How can a small protein hold on to a long helical surface where nonpolar side chains lie among lysines and acidic residues? It has to cover the oily patches while accommodating the charges beside them. The target here is a zinc-ribbon containing domain-containing protein from Gammaproteobacteria, and the binder is a 64-residue minibinder with two helices.

Target sequence: MPVHGTVEAVMDTLEGAKEVAKVIRQSGYLLEKSDLKRVLADLTASVSEAKMELTLLQDVIEEKDAELIRMHEAIVYRGNLKRRGDGYYKTLDGRPFGQPYCSYCWEKDSHLFHLHNKILSRDTRVCPHCKNEYQAVRTPFLDAVNVA

Starting binder: MREEFERLYRRLRRVLGLFDEAEREIREIDRRDPDEVARGFIRLLTEAIAIVREVARRVRRYIQ

The predicted pose of the binder on its target:
Amino acid sequence: MPVHGTVEAVMDTLEGAKEVAKVIRQSGYLLEKSDLKRVLADLTASVSEAKMELTLLQDVIEEKDAELIRMHEAIVYRGNLKRRGDGYYKTLDGRPFGQPYCSYCWEKDSHLFHLHNKILSRDTRVCPHCKNEYQAVRTPFLDAVNVA
Amino acid sequence: MREEFERLYRRLRRVLGLFDEAEREIREIDRRDPDEVARGFIRLLTEAIAIVREVARRVRRYIQ
């Protein structure tokens, strides 16, 4: 969900509720008490809608913040990753080392996710994001001093 | 950017809690001045609008 559209929806709802509250202050004394209670109930419903939309806005921003963090990591490592076997690796002096990244996520969307051992399997590594599985022999952990 | 949004999130959660309190007070409107209740909502809505404007301003720097 786009953050800009969500912000506009929240702003429209909040401004509308504020205008209703202003009308109550300006003209509420002209209303009988039962009519005033009804208008105040309408204000409460508008405020309840605004609360829900603000919660959604918070969720959308958190999701976008996480995307930006992943993109920033991808940019930092774009020139420093090398494919070896079925995984991508950081390089030290042009040599791959460390824990492998998922090749599918990197090649498809430039997303960096470390591969982990599959539960109850020593021969299989899995990406926590796309769930693709790789043979461990094709995605070894590489030590910096044991670079081939 | 995360630390700035954390301060905004805390302010937002506080305002949401105050809205819950204000909604309970409307149920007791026979004991409350309607003008006073409306003024309270205006203050809360004004603060919420300011928070959302701040979010929008900061997001513009990072999107597209």

All structures and outcomes here are computed by a structural model, so they are plausible predictions that no measurement has confirmed. Each mutant is made from the best design so far, called the reference, and compared with it. Edits always refer to binder residues.

What does R53T, in the binder's second helix, do? The mutant ranks far worse. In the reference, the arginine lies against target M11 and forms a salt bridge with target E15, whereas the mutant cannot be placed reliably. Short, uncharged threonine probably cannot replace either contact, and it is also less suited to a helix.

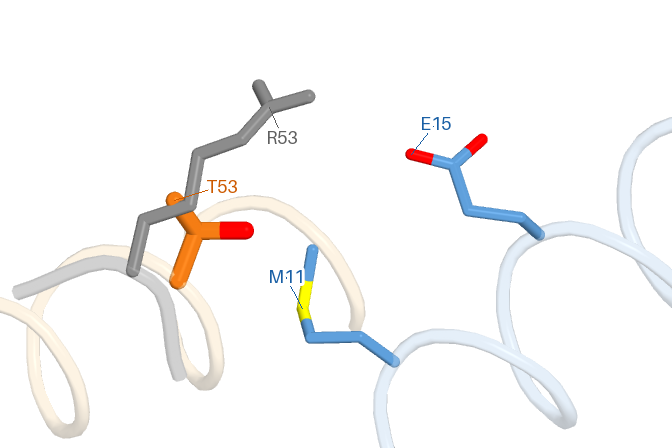
R53T is laid onto the earlier pose, with the old side chain in gray, the new one in orange and target M11 and E15 in blue. These views use one predicted model apiece and draw its polar contacts as dashes; the text follows the consensus of the predictions, so the two can differ.

How does I29Q/I42W, with an edit in each helix, fare? Computed binding goes down sharply. Binder I29 had touched target L40, and I42 had rested on target A21 and K22; now no dependable pose emerges. Polar glutamine may weaken a nonpolar contact, or tryptophan may be too bulky, but their effects cannot be separated.

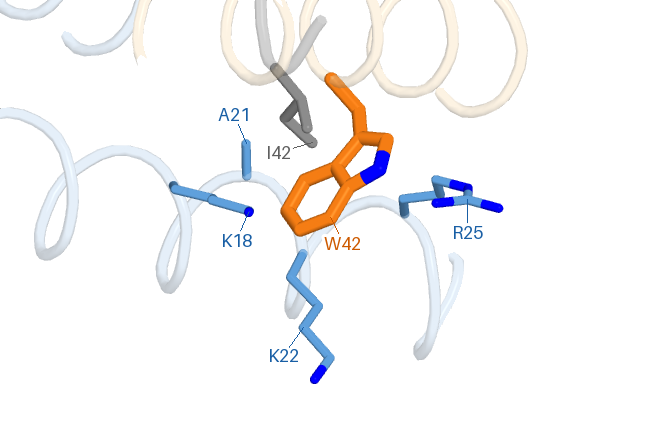
I42W is shown with target K18, A21, K22 and R25.

What follows from R2L/D30S, at opposite ends of the first helix? This mutant ranks worse, and its position on the target is uncertain. Binder R2 only grazed target D65, while D30 formed salt bridges with target K33 and K37. Losing the acid is the likelier cause, though the pair does not isolate it.

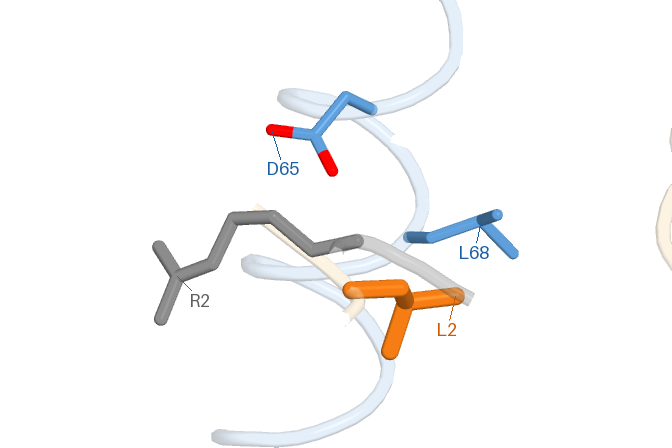
R2L appears beside target D65 and L68.

What happens when V52A/V59A shortens two side chains in the second helix? The modelled interface improves, and the mutant becomes the reference. The binder shifts: position 52 moves from target V10 and M11 to L14, and position 59 from target V3 to L57 and I61. Binder F5 gains target L68 and binder Y9 hydrogen-bonds to target D65, although salt bridges to target K33 and R25 are lost. Smaller side chains may let the helices settle into a better fit.

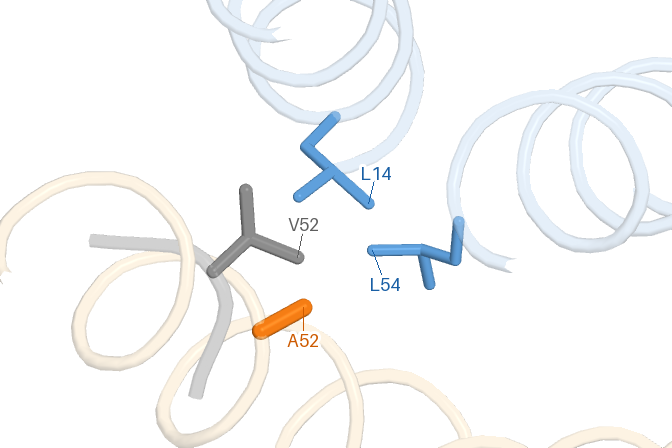
V52A is shown with target L14 and L54, the old binder laid onto the new pose.

And if A52V restores just one valine? The modelled interface deteriorates greatly. Position 52 leaves target L14 and returns to V10 and M11. Some contacts appear elsewhere, but binder Y9, L16 and P34 lose target I61, K51 and K33, respectively. Alanine at 52 therefore matters, at least alongside A59, probably because branched valine needs more room than this arrangement offers.

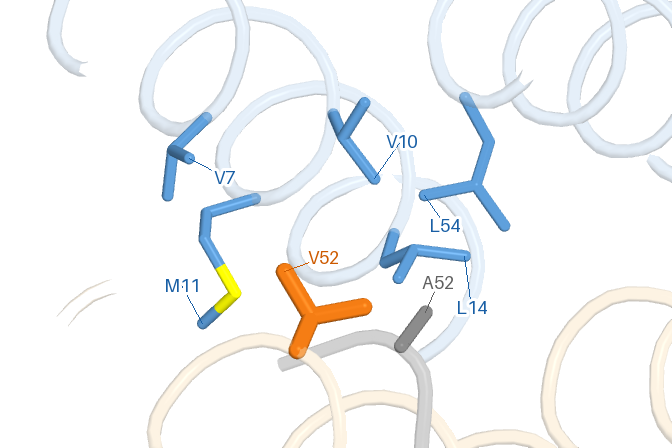
A52V is drawn among target V7, V10, M11, L14 and L54.

How does L16F, midway along the first helix, compare? Computed binding goes up, and the edit is carried forward. The leucine touched target K51, while phenylalanine reaches both K51 and L54. The broader ring plausibly covers more of the lysine's hydrocarbon stem and the neighboring leucine. Elsewhere, binder L45 gains target V47, while binder L12 gives up target L54.

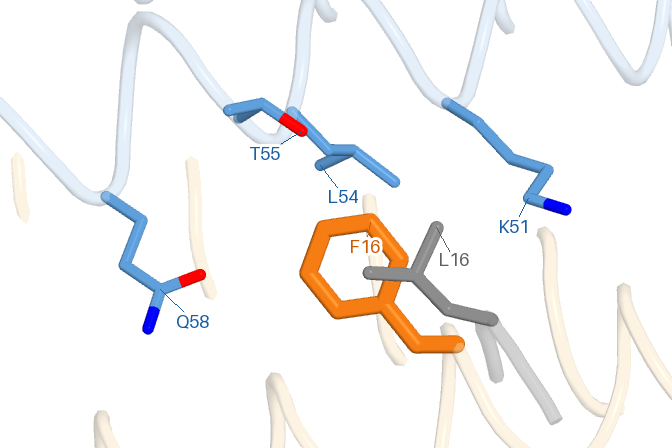
L16F is shown with target K51, L54, T55 and Q58.

What is the effect of F5L/R60Y, near the binder's two ends? It ranks worse. Binder F5 spanned target I61, D65 and L68, but leucine keeps only D65, and binder Y9 loses its hydrogen bond to that residue. At position 60, tyrosine retains the contact with target H4, adds a hydrogen bond to it and reaches target V7. The lost packing at position 5 may outweigh those gains.

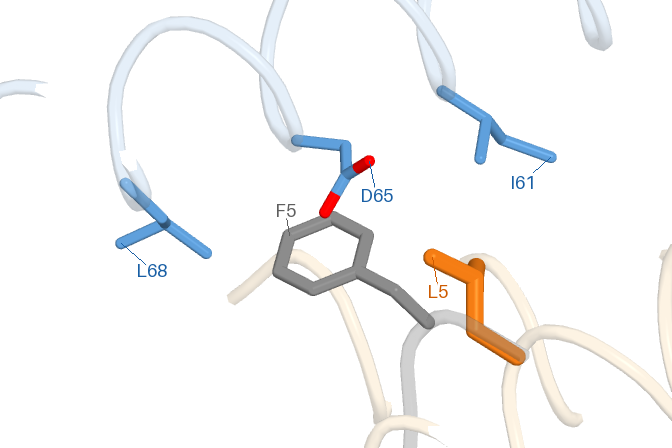
F5L appears with target I61, D65 and L68.

What comes of T46D, which puts an acid midway along the second helix? Computed binding is essentially unchanged, and the reference keeps threonine. A hydrogen bond to target K18 becomes a salt bridge with some packing, and binder R53 gains salt bridges to target E8 and E15. Such charge pairs may only repay the cost of shedding their water.

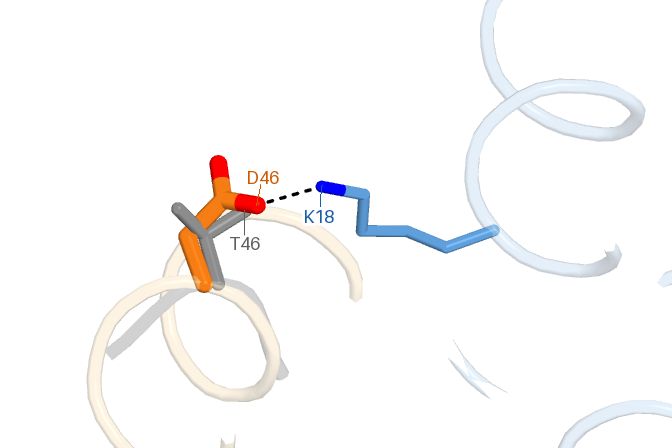
T46D is drawn next to target K18.

Where does R39A/F41H, early in the second helix, land? It ranks far worse, with no trustworthy placement on the target. Binder R39 lay against target R25 despite their like charges, and F41 covered target L40 and L43. Any relief from repulsion may be overwhelmed by putting polar histidine against the leucines, although losing the arginine's packing could also contribute.

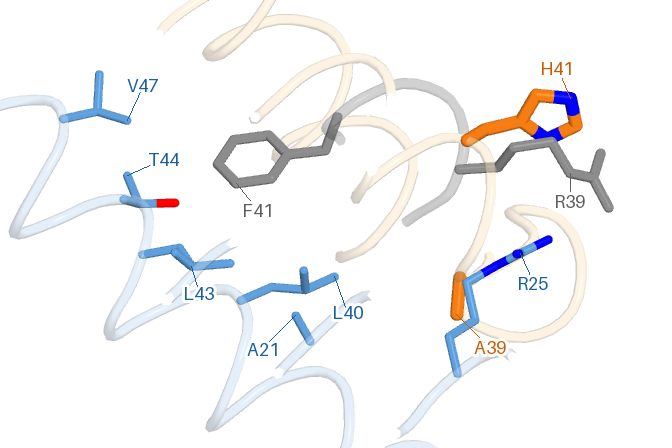
R39A/F41H is laid onto the earlier pose beside target A21, R25, L40, L43, T44 and V47.

What does D30R do at the end of the first helix? Computed binding goes down steeply, and the model cannot settle on a pose. The aspartate paired with target K33 and K37 and also made a backbone hydrogen bond with K33. Arginine brings a positive charge to those lysines, likely turning attraction into repulsion.

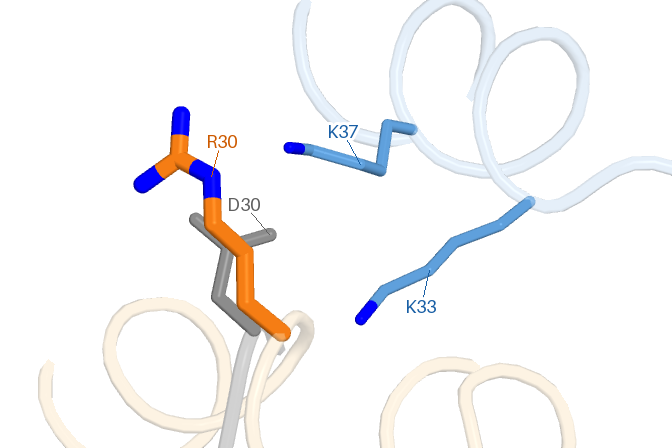
D30R is overlaid on the earlier pose with target K33 and K37.

How does the design respond to F19P/A59I, one edit per helix? The modelled interface deteriorates severely, leaving no reliable arrangement. Binder F19 nestled among target M11, L14, V47, A50, K51 and L54, and A59 touched target I61. Proline removes the ring and lacks the backbone NH that a helix uses, making it the main suspect, though isoleucine may also crowd position 59.

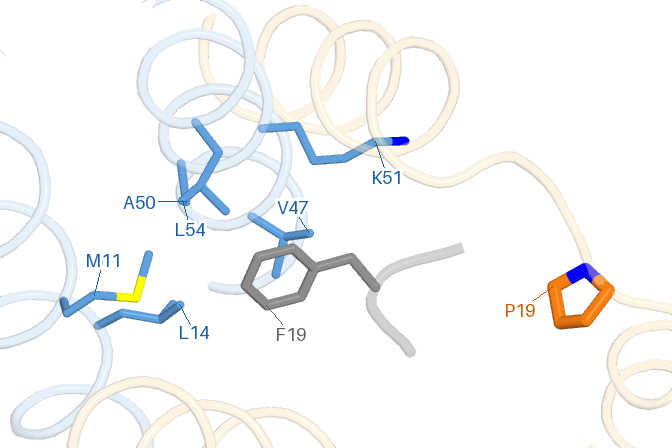
F19P is laid onto the earlier pose among target M11, L14, V47, A50, K51 and L54.

What about D30S/A56P, which alters the late part of each helix? The mutant ranks far worse and has no well-defined pose. Serine removes the charge facing target K33 and K37, while proline replaces an alanine lying against target V7 and E8. Lost salt bridges, a distorted second helix or both could be responsible.

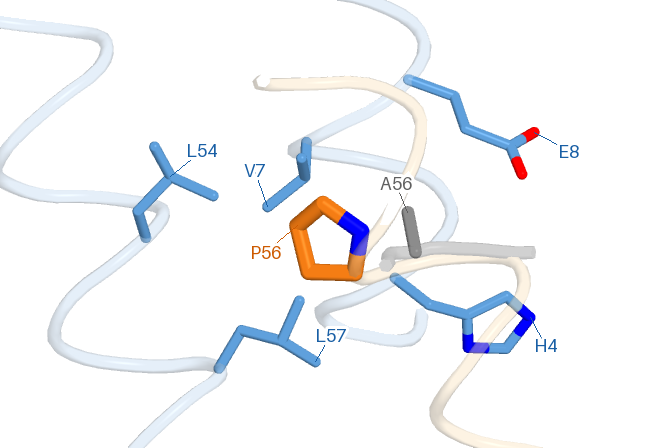
A56P is overlaid on the earlier pose with target H4, V7, E8, L54 and L57.

What results from I26F/I42L, a nonpolar exchange in each helix? The mutant ranks better and becomes the reference. Binder I26 touched only target L40, whereas phenylalanine also reaches K37 and A41. Leucine at 42 keeps the contacts with target K18, A21 and K22, and binder T46 now also rests against K18. Wider coverage by the ring and leucine's preference for helices could both help, so neither edit earns sole credit.

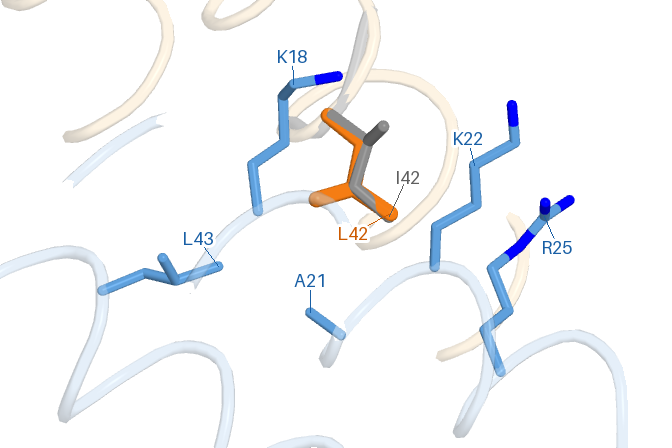
I42L is shown with target K18, A21, K22, R25 and L43.

How does Y9R, early in the first helix, turn out? Computed binding goes down. Tyrosine lay across target I61 and E62 and hydrogen-bonded to D65. Arginine keeps E62 and forms a salt bridge with D65, but loses I61, as does binder A59. Covering that isoleucine seems to be worth more than the new charge pair.

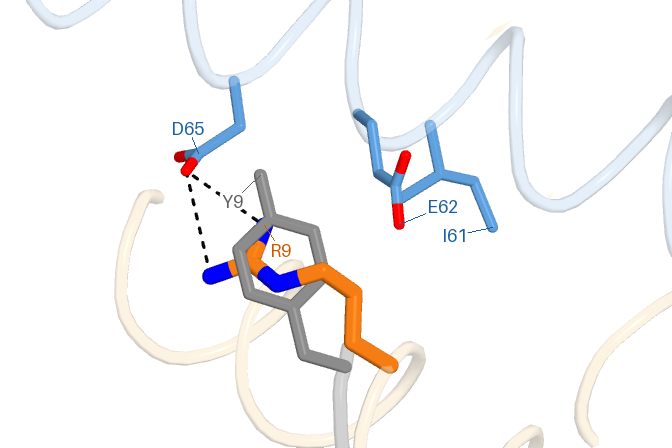
Y9R appears beside target I61, E62 and D65.

What happens when F5H exchanges one ring for another near the binder's N-terminus? The modelled interface deteriorates greatly. Histidine keeps target D65 but loses I61 and L68, and binder F19 also loses target L14 and L54. Leucine at position 5 gave up the same local contacts, suggesting that this spot needs a side chain both large and nonpolar.

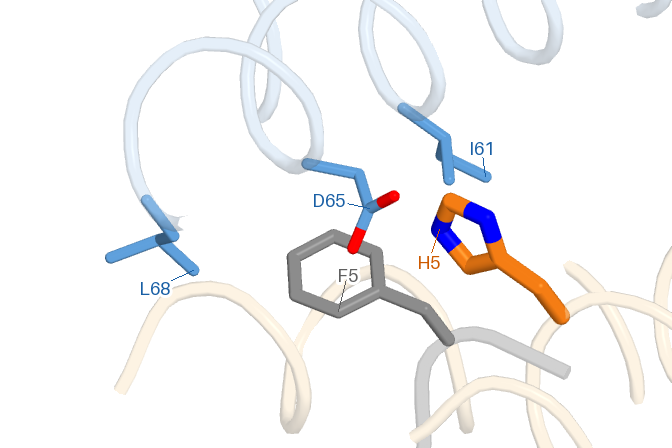
F5H is drawn with target I61, D65 and L68.

How does M1Y/T46I, in the N-terminal loop and second helix, perform? It ranks worse. Tyrosine touches target L68 just as methionine did. Isoleucine cannot make threonine's hydrogen bond to target K18 and lies against A21 and R25 instead, while binder F19 loses target L14 and L54. Since aspartate is tolerated at 46, a polar partner for K18 may help align the binder, though M1Y could share the blame.

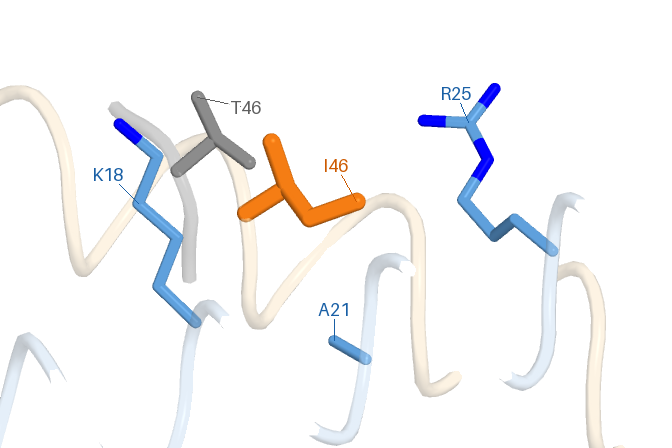
T46I is shown with target K18, A21 and R25.

The best design overall carries L16F/I26F/I42L/V52A/V59A. It ranks far better than the start, and its interface is predicted with confidence.

Final binder: MREEFERLYRRLRRVFGLFDEAEREFREIDRRDPDEVARGFLRLLTEAIAIAREVARRARRYIQ

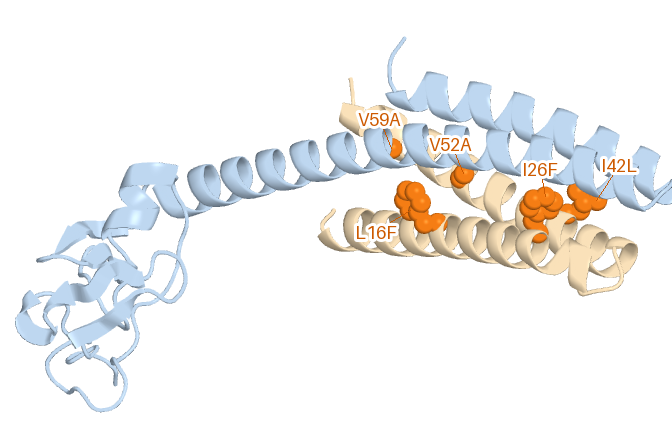
The whole final complex shows the target in pale blue, the binder in pale orange and the side chains that differ from the start as orange spheres.

What, then, does this target want from a binder? The predictions favor a stripe of aromatic side chains along the first helix. Binder F5 and Y9 cover the region around target I61, F16 spans target K51 and L54, and F19 sits between target L14, V47 and L54. Binder F26, favored together with L42, extends the stripe to target L40.

On the second helix, the favored designs keep nonpolar F41 and L42, with alanine at 52 accompanied by alanine at 59. They also retain an acid at 30 near target K37, a polar partner at 46 for target K18, and a long arginine at 53 that lies on target M11 and reaches a nearby acid.

The predictions argue against valine at 52, positive charge at 30, threonine at 53 and trading the rings at 5 or 9 for more polar side chains. Prolines within the helices, histidine at 41 and tryptophan at 42 also look risky, though each appears only alongside another edit.